# Shaping a nanobody against ribosomal protein bS16

The target is bS16, a protein of the bacterial small ribosomal subunit. The binder is a nanobody, a single antibody domain whose framework carries the loops CDR1, CDR2 and CDR3.

Target sequence: MSVRIRLTKVGKKHQVSFRIVAQDAKSKRDGKFLENLGFYNPHAKPELKIKDDRMNFWILRGAKPTEAVTKLLSELNDKRRTTNAKPEEKSSIRP

Starting nanobody: DVQLQASGGGSVQAGGSLRLSCVASQNISENWQLGWYRQVPGSQRERVALIGALILSFAGSVEGRFTISRDNAKNSIYLQMNNLKPEDSAVYYCRAESRGVYWGQGTQVTVSS

The target site is mainly helical, drawing on the stretches Asp52–Arg61 and Thr70–Glu88, with nearby loop and strand residues. Numbering is sequential along each chain and follows no antibody scheme.

All structures are models, and all binding effects are predicted from them rather than measured. Every variant mutates the incumbent, the best design so far, and is compared with it. The first incumbent is the starting nanobody, which cannot be placed reliably on the target.

## Variant 1

Problem: What does Ile55→Ser do in CDR2?

Solution: Predicted affinity is lower. A hydrophobic side chain becomes small and polar, but neither design has a dependable pose, so contacts cannot explain the loss.

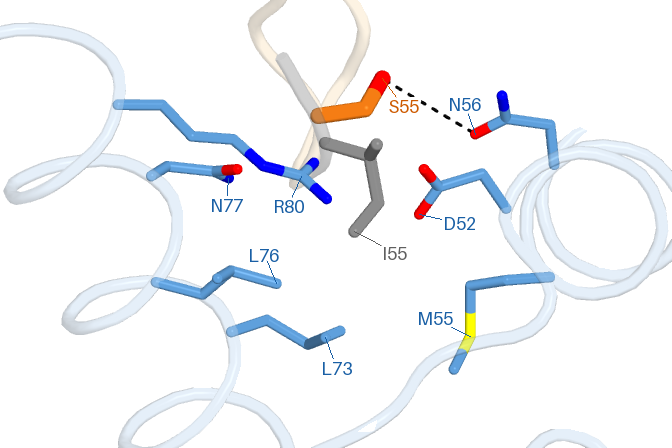
Ile55→Ser near target Asp52 and Met55, with the old side chain gray, the new one orange and target residues blue. Here and below, any dashes link polar atoms that lie close in one sampled model; the description keeps to bonds found in a majority of the models.

## Variant 2

Problem: How does Ser57→Glu, also in CDR2, fare?

Solution: Computed binding goes down. The mutation adds length and negative charge, but with placement still uncertain, no particular repulsion can be blamed.

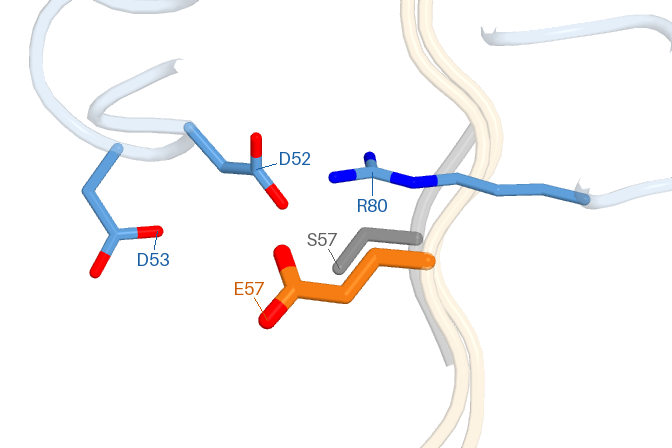
Ser57→Glu with target Asp52, Asp53 and Arg80.

## Variant 3

Problem: What follows from Leu50→Lys, Gly52→Leu and Leu56→Ile together in CDR2?

Solution: The predicted effect is negative. Charge, bulk and branching all change at once, and no reliable pose emerges to help separate them.

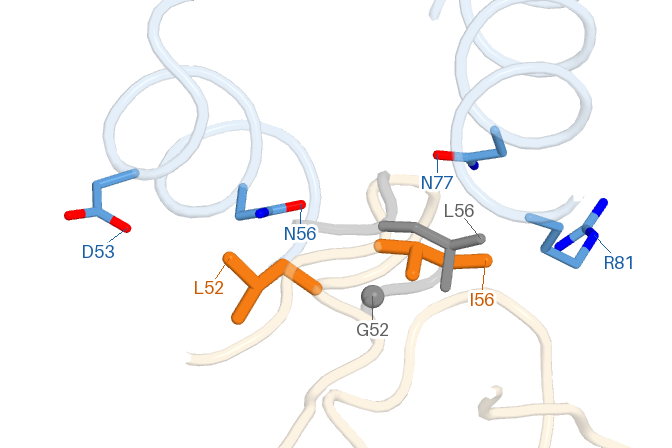
Leu56→Ile and Gly52→Leu with target Asp53, Asn56, Asn77 and Arg81.

## Variant 4

Problem: How does CDR2 take Gly52→Asn, Leu56→Phe and Ser57→Arg?

Solution: The calculation disfavors the set. Every side chain grows, yet the pose stays unresolved and the cause unknown. The starting nanobody remains the incumbent.

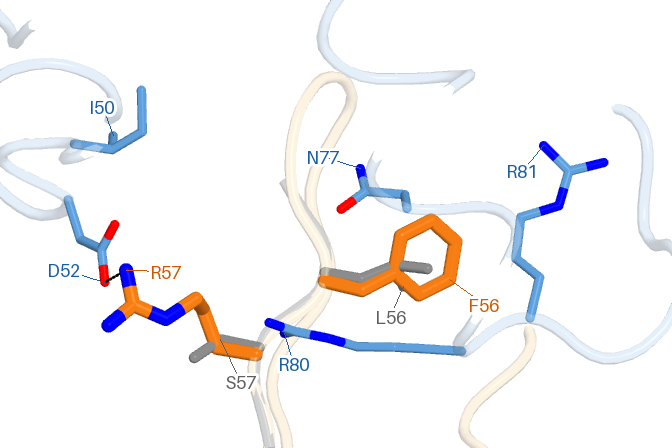
Leu56→Phe and Ser57→Arg near target Asp52, Asn77 and Arg80, with the old binder overlaid on the new pose.

## Variant 5

Problem: What does Leu54→Tyr do in CDR2?

Solution: Predicted affinity is higher, and this variant becomes the incumbent. A credible pose appears, with Tyr54 lying against target Ile59, Pro65, Thr70 and Leu73 while its backbone hydrogen-bonds to target Asn77. A broad aromatic ring plausibly covers this largely nonpolar patch better than leucine.

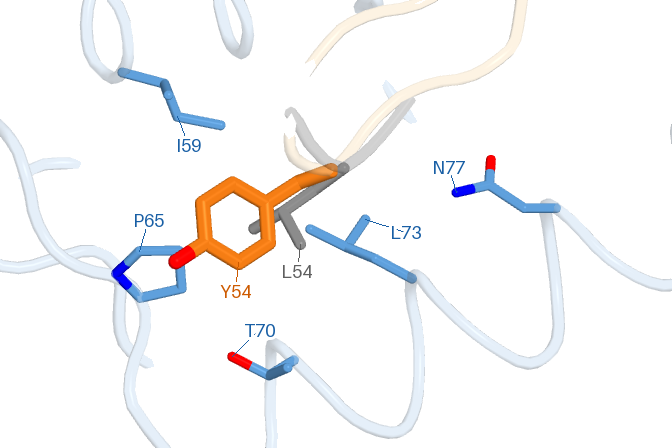
Leu54→Tyr with target Ile59, Pro65, Thr70, Leu73 and Asn77.

## Variant 6

Problem: How does Ile55→Thr fare beside the new tyrosine?

Solution: The modelled interaction gets weaker. Ile55 rests against target Asp52 and Met55, whereas threonine leaves the pose in doubt. Trading nonpolar carbon for a hydroxyl probably makes a poorer partner for methionine.

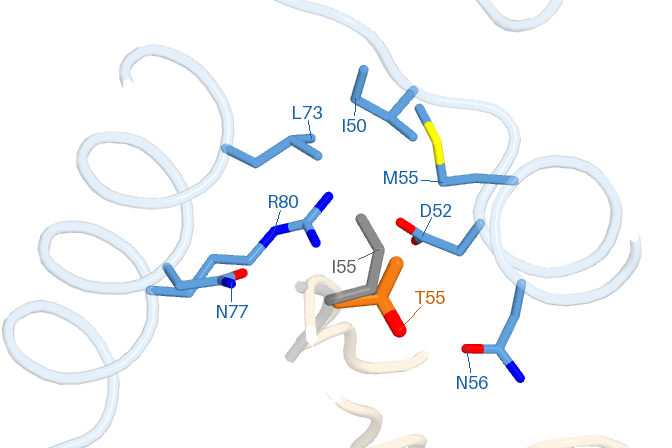
Ile55→Thr with target Asp52, Met55 and Asn56.

## Variant 7

Problem: What happens with Ile55→Leu?

Solution: Computed binding goes up sharply, and Leu55 is carried forward. Both isomers touch target Asp52 and Met55, so contacts alone do not explain the gain. Leucine branches farther from the backbone, which may give a closer fit.

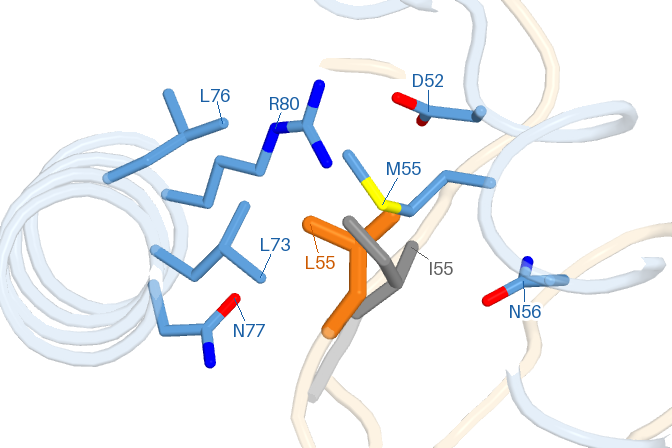
Ile55→Leu with target Asp52, Met55 and Leu73.

## Variant 8

Problem: What comes of Leu50→Thr, Leu55→Ile and Leu56→Phe in CDR2, with Ser98→Ala in CDR3?

Solution: The predicted effect is strongly negative. Position 50 still grazes target Asn56, and Ala98 now brushes target Leu60. Phe56 keeps the backbone hydrogen bonds to target Asn77 and Arg80 and the contact with Arg81, but loses leucine's packing against Asn77. Binder Tyr54 gains target Leu73, while binder Gln33 loses target Leu60. Given variant 7, returning to Ile55 likely contributes, though the other mutations may too.

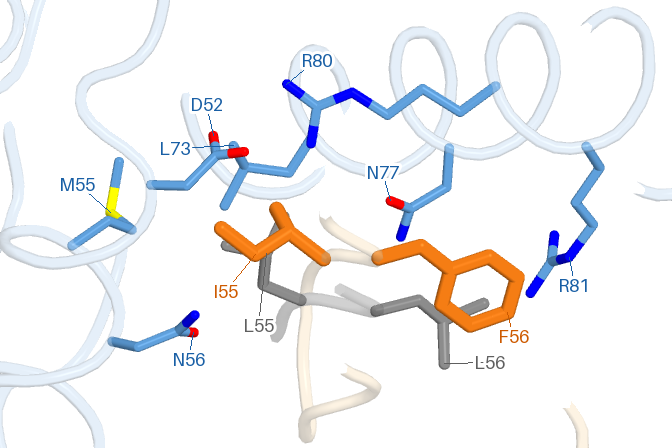
Leu55→Ile and Leu56→Phe with target Met55, Asn77, Arg80 and Arg81.

## Variant 9

Problem: How do Leu50→Tyr and Leu55→Arg in CDR2 fare with Glu97→Arg and Ser98→Ile in CDR3?

Solution: Predicted affinity is much lower, and the binder can no longer be placed reliably. In the incumbent, Leu55 meets target Asp52 and Met55, and Glu97 meets target Leu60. Arginine may suit these partly nonpolar contacts poorly, but no mutation is isolated.

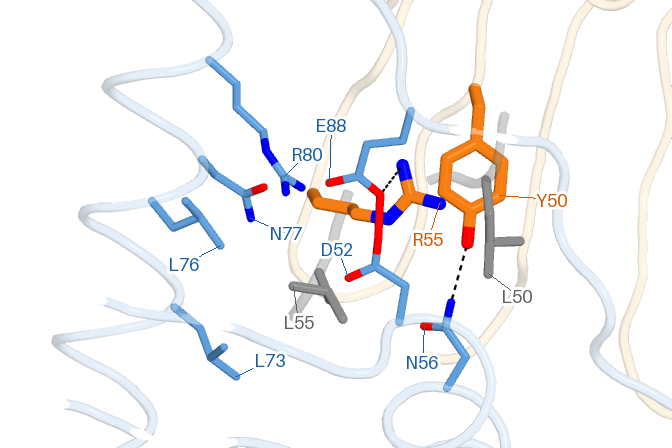
Leu55→Arg and Leu50→Tyr with target Asp52, Asn56 and Leu73.

## Variant 10

Problem: What do Glu30→Asp and Gln33→Ala in CDR1 do with Ala53→Pro in CDR2?

Solution: The calculation favors them, and all three enter the incumbent. Position 30 makes no lasting contact either way, and Ala33 retains glutamine's contact with target Leu60. Unlike the alanine it replaces, Pro53 settles against target Ile59 and Leu60. Its nonpolar ring suits those residues and may stiffen the loop, although the gain belongs to the set.

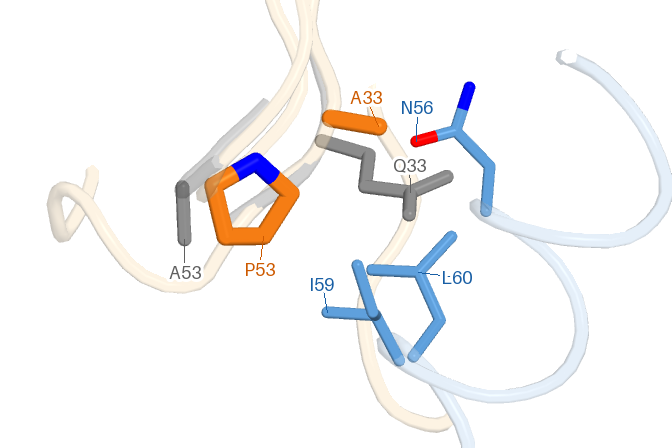
Gln33→Ala and Ala53→Pro with target Asn56, Ile59 and Leu60.

## Variant 11

Problem: How does Tyr54→Ile fare in CDR2?

Solution: Computed binding goes down. Isoleucine keeps the contacts with target Ile59 and Pro65 and the backbone hydrogen bond to Asn77, but touches Leu73 in place of Thr70. Hydrophobicity alone seems insufficient, and tyrosine's reach and flat shape probably matter.

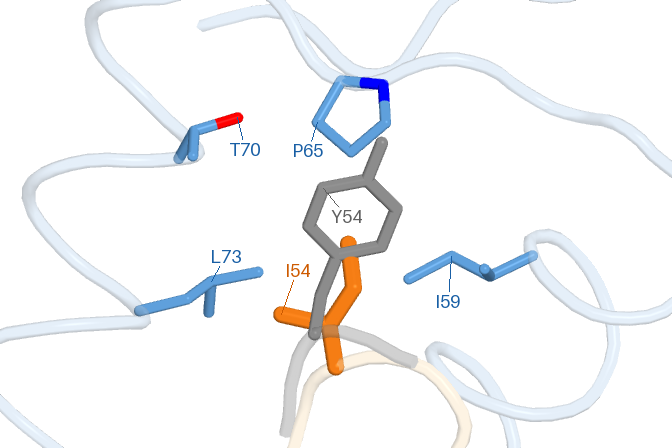
Tyr54→Ile with target Ile59, Pro65, Thr70 and Leu73.

## Variant 12

Problem: What follows from Leu55→Gly, Ser57→Leu and Phe58→Pro in CDR2?

Solution: The modelled interaction gets far weaker, and the pose becomes uncertain. The mutations remove the leucine against target Met55, the serine that hydrogen-bonds to target Asp52, and the ring against target Asn84. Any of these losses could matter, as could glycine and proline reshaping the loop.

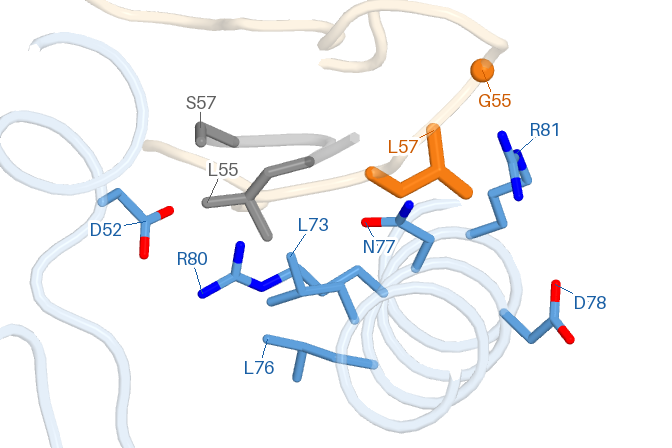
Leu55→Gly and Ser57→Leu near target Asp52, Leu73 and Arg80, with the variant overlaid on the incumbent's pose.

## Variant 13

Problem: What comes of Ile28→Leu, Ser29→Asp and Leu34→Val in CDR1, with Phe58→Tyr in CDR2?

Solution: The predicted effect is positive, and all four are carried forward. None of these CDR1 positions holds contact with the target, before or after. Tyr58 lies against target Asn84 as phenylalanine does, adding a hydroxyl that may suit this polar neighbor. Framework Thr67 gains a hydrogen bond to the backbone of target Asn84 and loses contact with target Ala85. Which mutation drives the gain is unresolved.

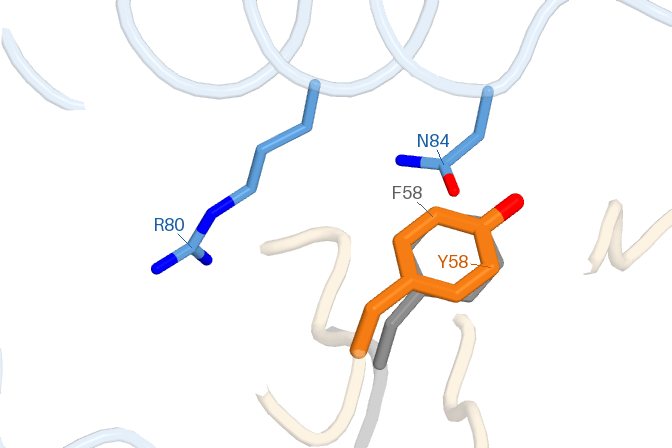
Phe58→Tyr with target Arg80 and Asn84.

## Variant 14

Problem: What does Gly52→Tyr do in CDR2?

Solution: Predicted affinity falls steeply. Glycine only skims target Asn56, while tyrosine presses against target Asp52 and Asn56 and hydrogen-bonds to Asp53. These added contacts do not explain a loss. The position may need glycine's small size or backbone freedom, consistent with variants 3 and 4, which also replace it.

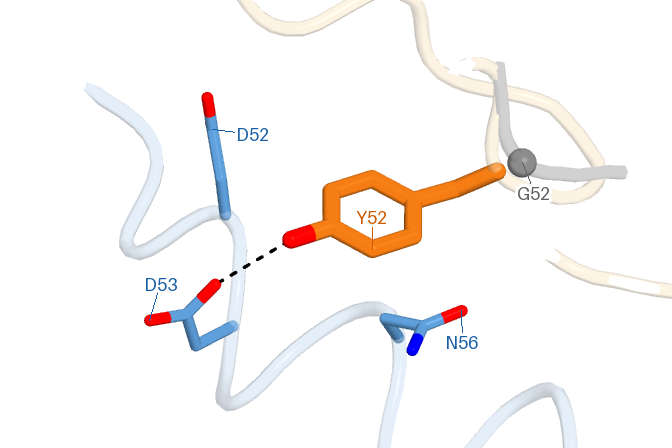
Gly52→Tyr with target Asp52, Asp53 and Asn56.

## Variant 15

Problem: How does Leu55→Thr fare in CDR2?

Solution: The calculation strongly disfavors it. The pose shifts, and threonine keeps contact with target Met55, loses Asp52 and hydrogen-bonds to Asn56. That bond apparently cannot replace leucine's nonpolar bulk.

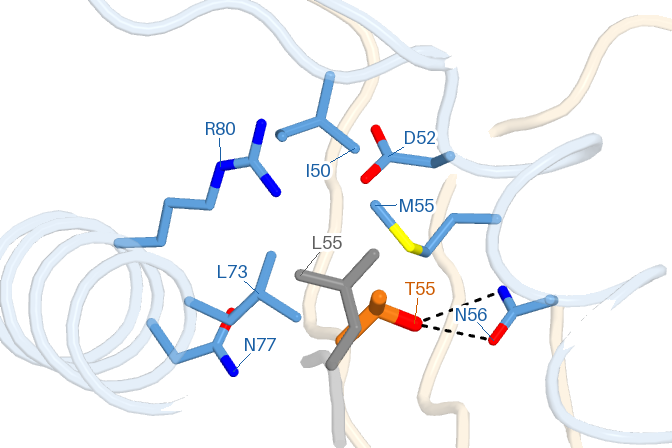
Leu55→Thr with target Asp52, Met55 and Asn56.

## Variant 16

Problem: What happens with Asp30→Glu in CDR1?

Solution: Computed binding is essentially unchanged, and the incumbent keeps Asp30. Neither acid stays in contact with the target. This reversal suggests that position 30 contributes little to the gain in variant 10.

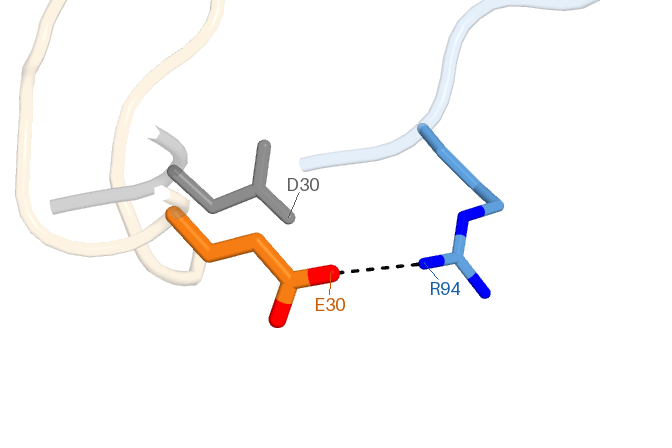
Asp30→Glu with target Arg94.

## Variant 17

Problem: What does Ser57→Gly do in CDR2?

Solution: The modelled interaction gets much weaker. Serine sits against target Asp52 and hydrogen-bonds to it, whereas glycine merely brushes Asp52 and Arg80. Framework Arg47 gains a salt bridge to target Asp52 and binder Tyr58 reaches target Arg80, without making up the loss. A small hydrogen-bond donor seems well matched to this aspartate, which would also fit the result with glutamate in variant 2.

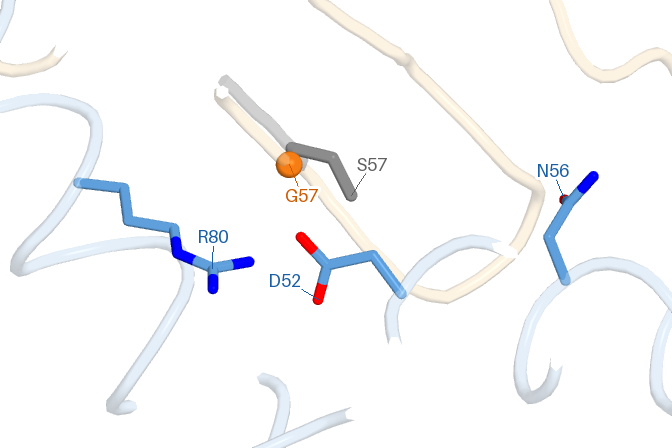
Ser57→Gly with target Asp52, Asn56 and Arg80.

## Variant 18

Problem: How does Ala33→Pro fare in CDR1?

Solution: The predicted effect is large and negative. Proline still touches target Leu60, but the pose moves. Binder Leu50 and Ser57 gain packing and a hydrogen bond, respectively, with target Asn56. Meanwhile binder Leu56 loses target Arg81, binder Glu63 loses target Thr83, and binder Glu97 loses target Leu60. Proline's constrained backbone may disturb the fit well beyond its own position.

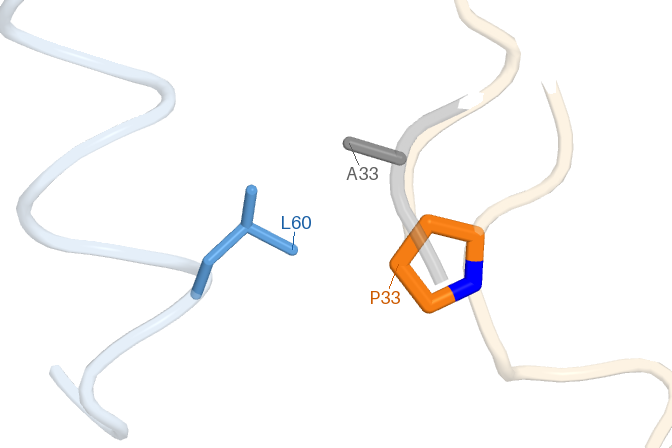
Ala33→Pro with target Leu60.

## Variant 19

Problem: What follows from Tyr54→Trp, Leu56→Asp and Tyr58→Ser in CDR2, with Glu97→Ile in CDR3?

Solution: Computed binding drops sharply, and no dependable pose remains. Every replaced residue touches the target in the incumbent: Tyr54 at the Ile59 patch, Leu56 at Asn77, Arg80 and Arg81, Tyr58 at Asn84, and Glu97 at Leu60. Aspartate might seem a natural partner for those arginines, but it gives up leucine's packing surface. The individual effects cannot be separated.

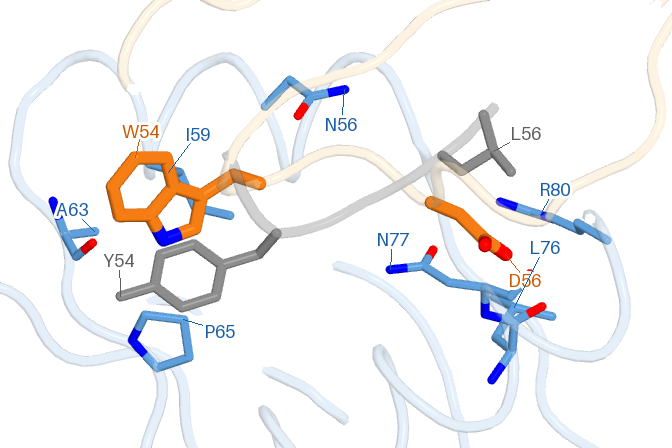
Tyr54→Trp and Leu56→Asp near target Ile59, Pro65, Asn77 and Arg80, with the variant overlaid on the incumbent's pose.

## The resulting design

Variant 13 is the best overall, combining its mutations with those of variants 5, 7 and 10. Its predicted affinity is far higher than that of the starting nanobody, and its interface is modelled with confidence.

Final sequence: DVQLQASGGGSVQAGGSLRLSCVASQNLDDNWAVGWYRQVPGSQRERVALIGPYLLSYAGSVEGRFTISRDNAKNSIYLQMNNLKPEDSAVYYCRAESRGVYWGQGTQVTVSS

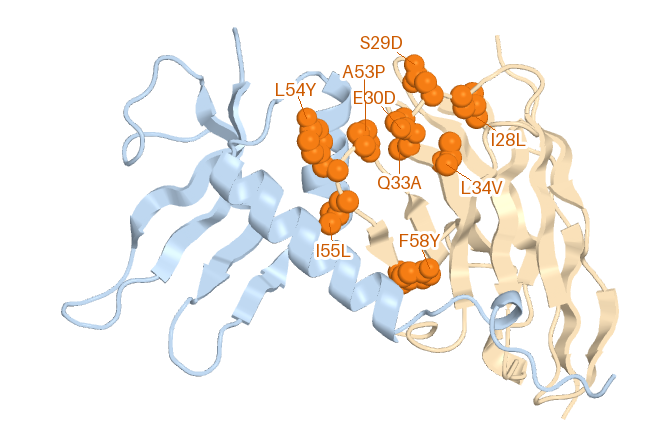
The final complex, with the target pale blue, the binder pale orange and side chains that differ from the start as orange spheres.

## What this target wants from a binder

The predictions favor an interface built around CDR2. The clearest preferences are tyrosine at binder position 54 for the target's Ile59–Pro65–Thr70 patch, leucine at 55 against target Met55 and Asp52, serine at 57 to hydrogen-bond with target Asp52, and glycine at binder 52.

Other binder positions have support only from combined mutations. Nonpolar Pro53 and small Ala33 meet target Leu60, and aromatic Tyr58 meets target Asn84. Leu56 lies along target Asn77, Arg80 and Arg81, and the backbone at binder 54 and 56 supplies hydrogen bonds to that helix.

Around this core, binder Glu97 touches target Leu60, and framework Arg19 and Arg47 form salt bridges with target Glu88 and Asp53, respectively. Framework Glu63, Gly64, Thr67 and Asn82 engage target Thr83, Asn84 and Pro87. None of these is tested alone.

The calculations argue against bulk at binder 52, isoleucine at 54, small polar or β-branched residues at 55, glycine or glutamate at 57, and proline at 33. A new hydrogen bond or extra contact is no assurance of higher predicted affinity, especially when existing packing is given up for it.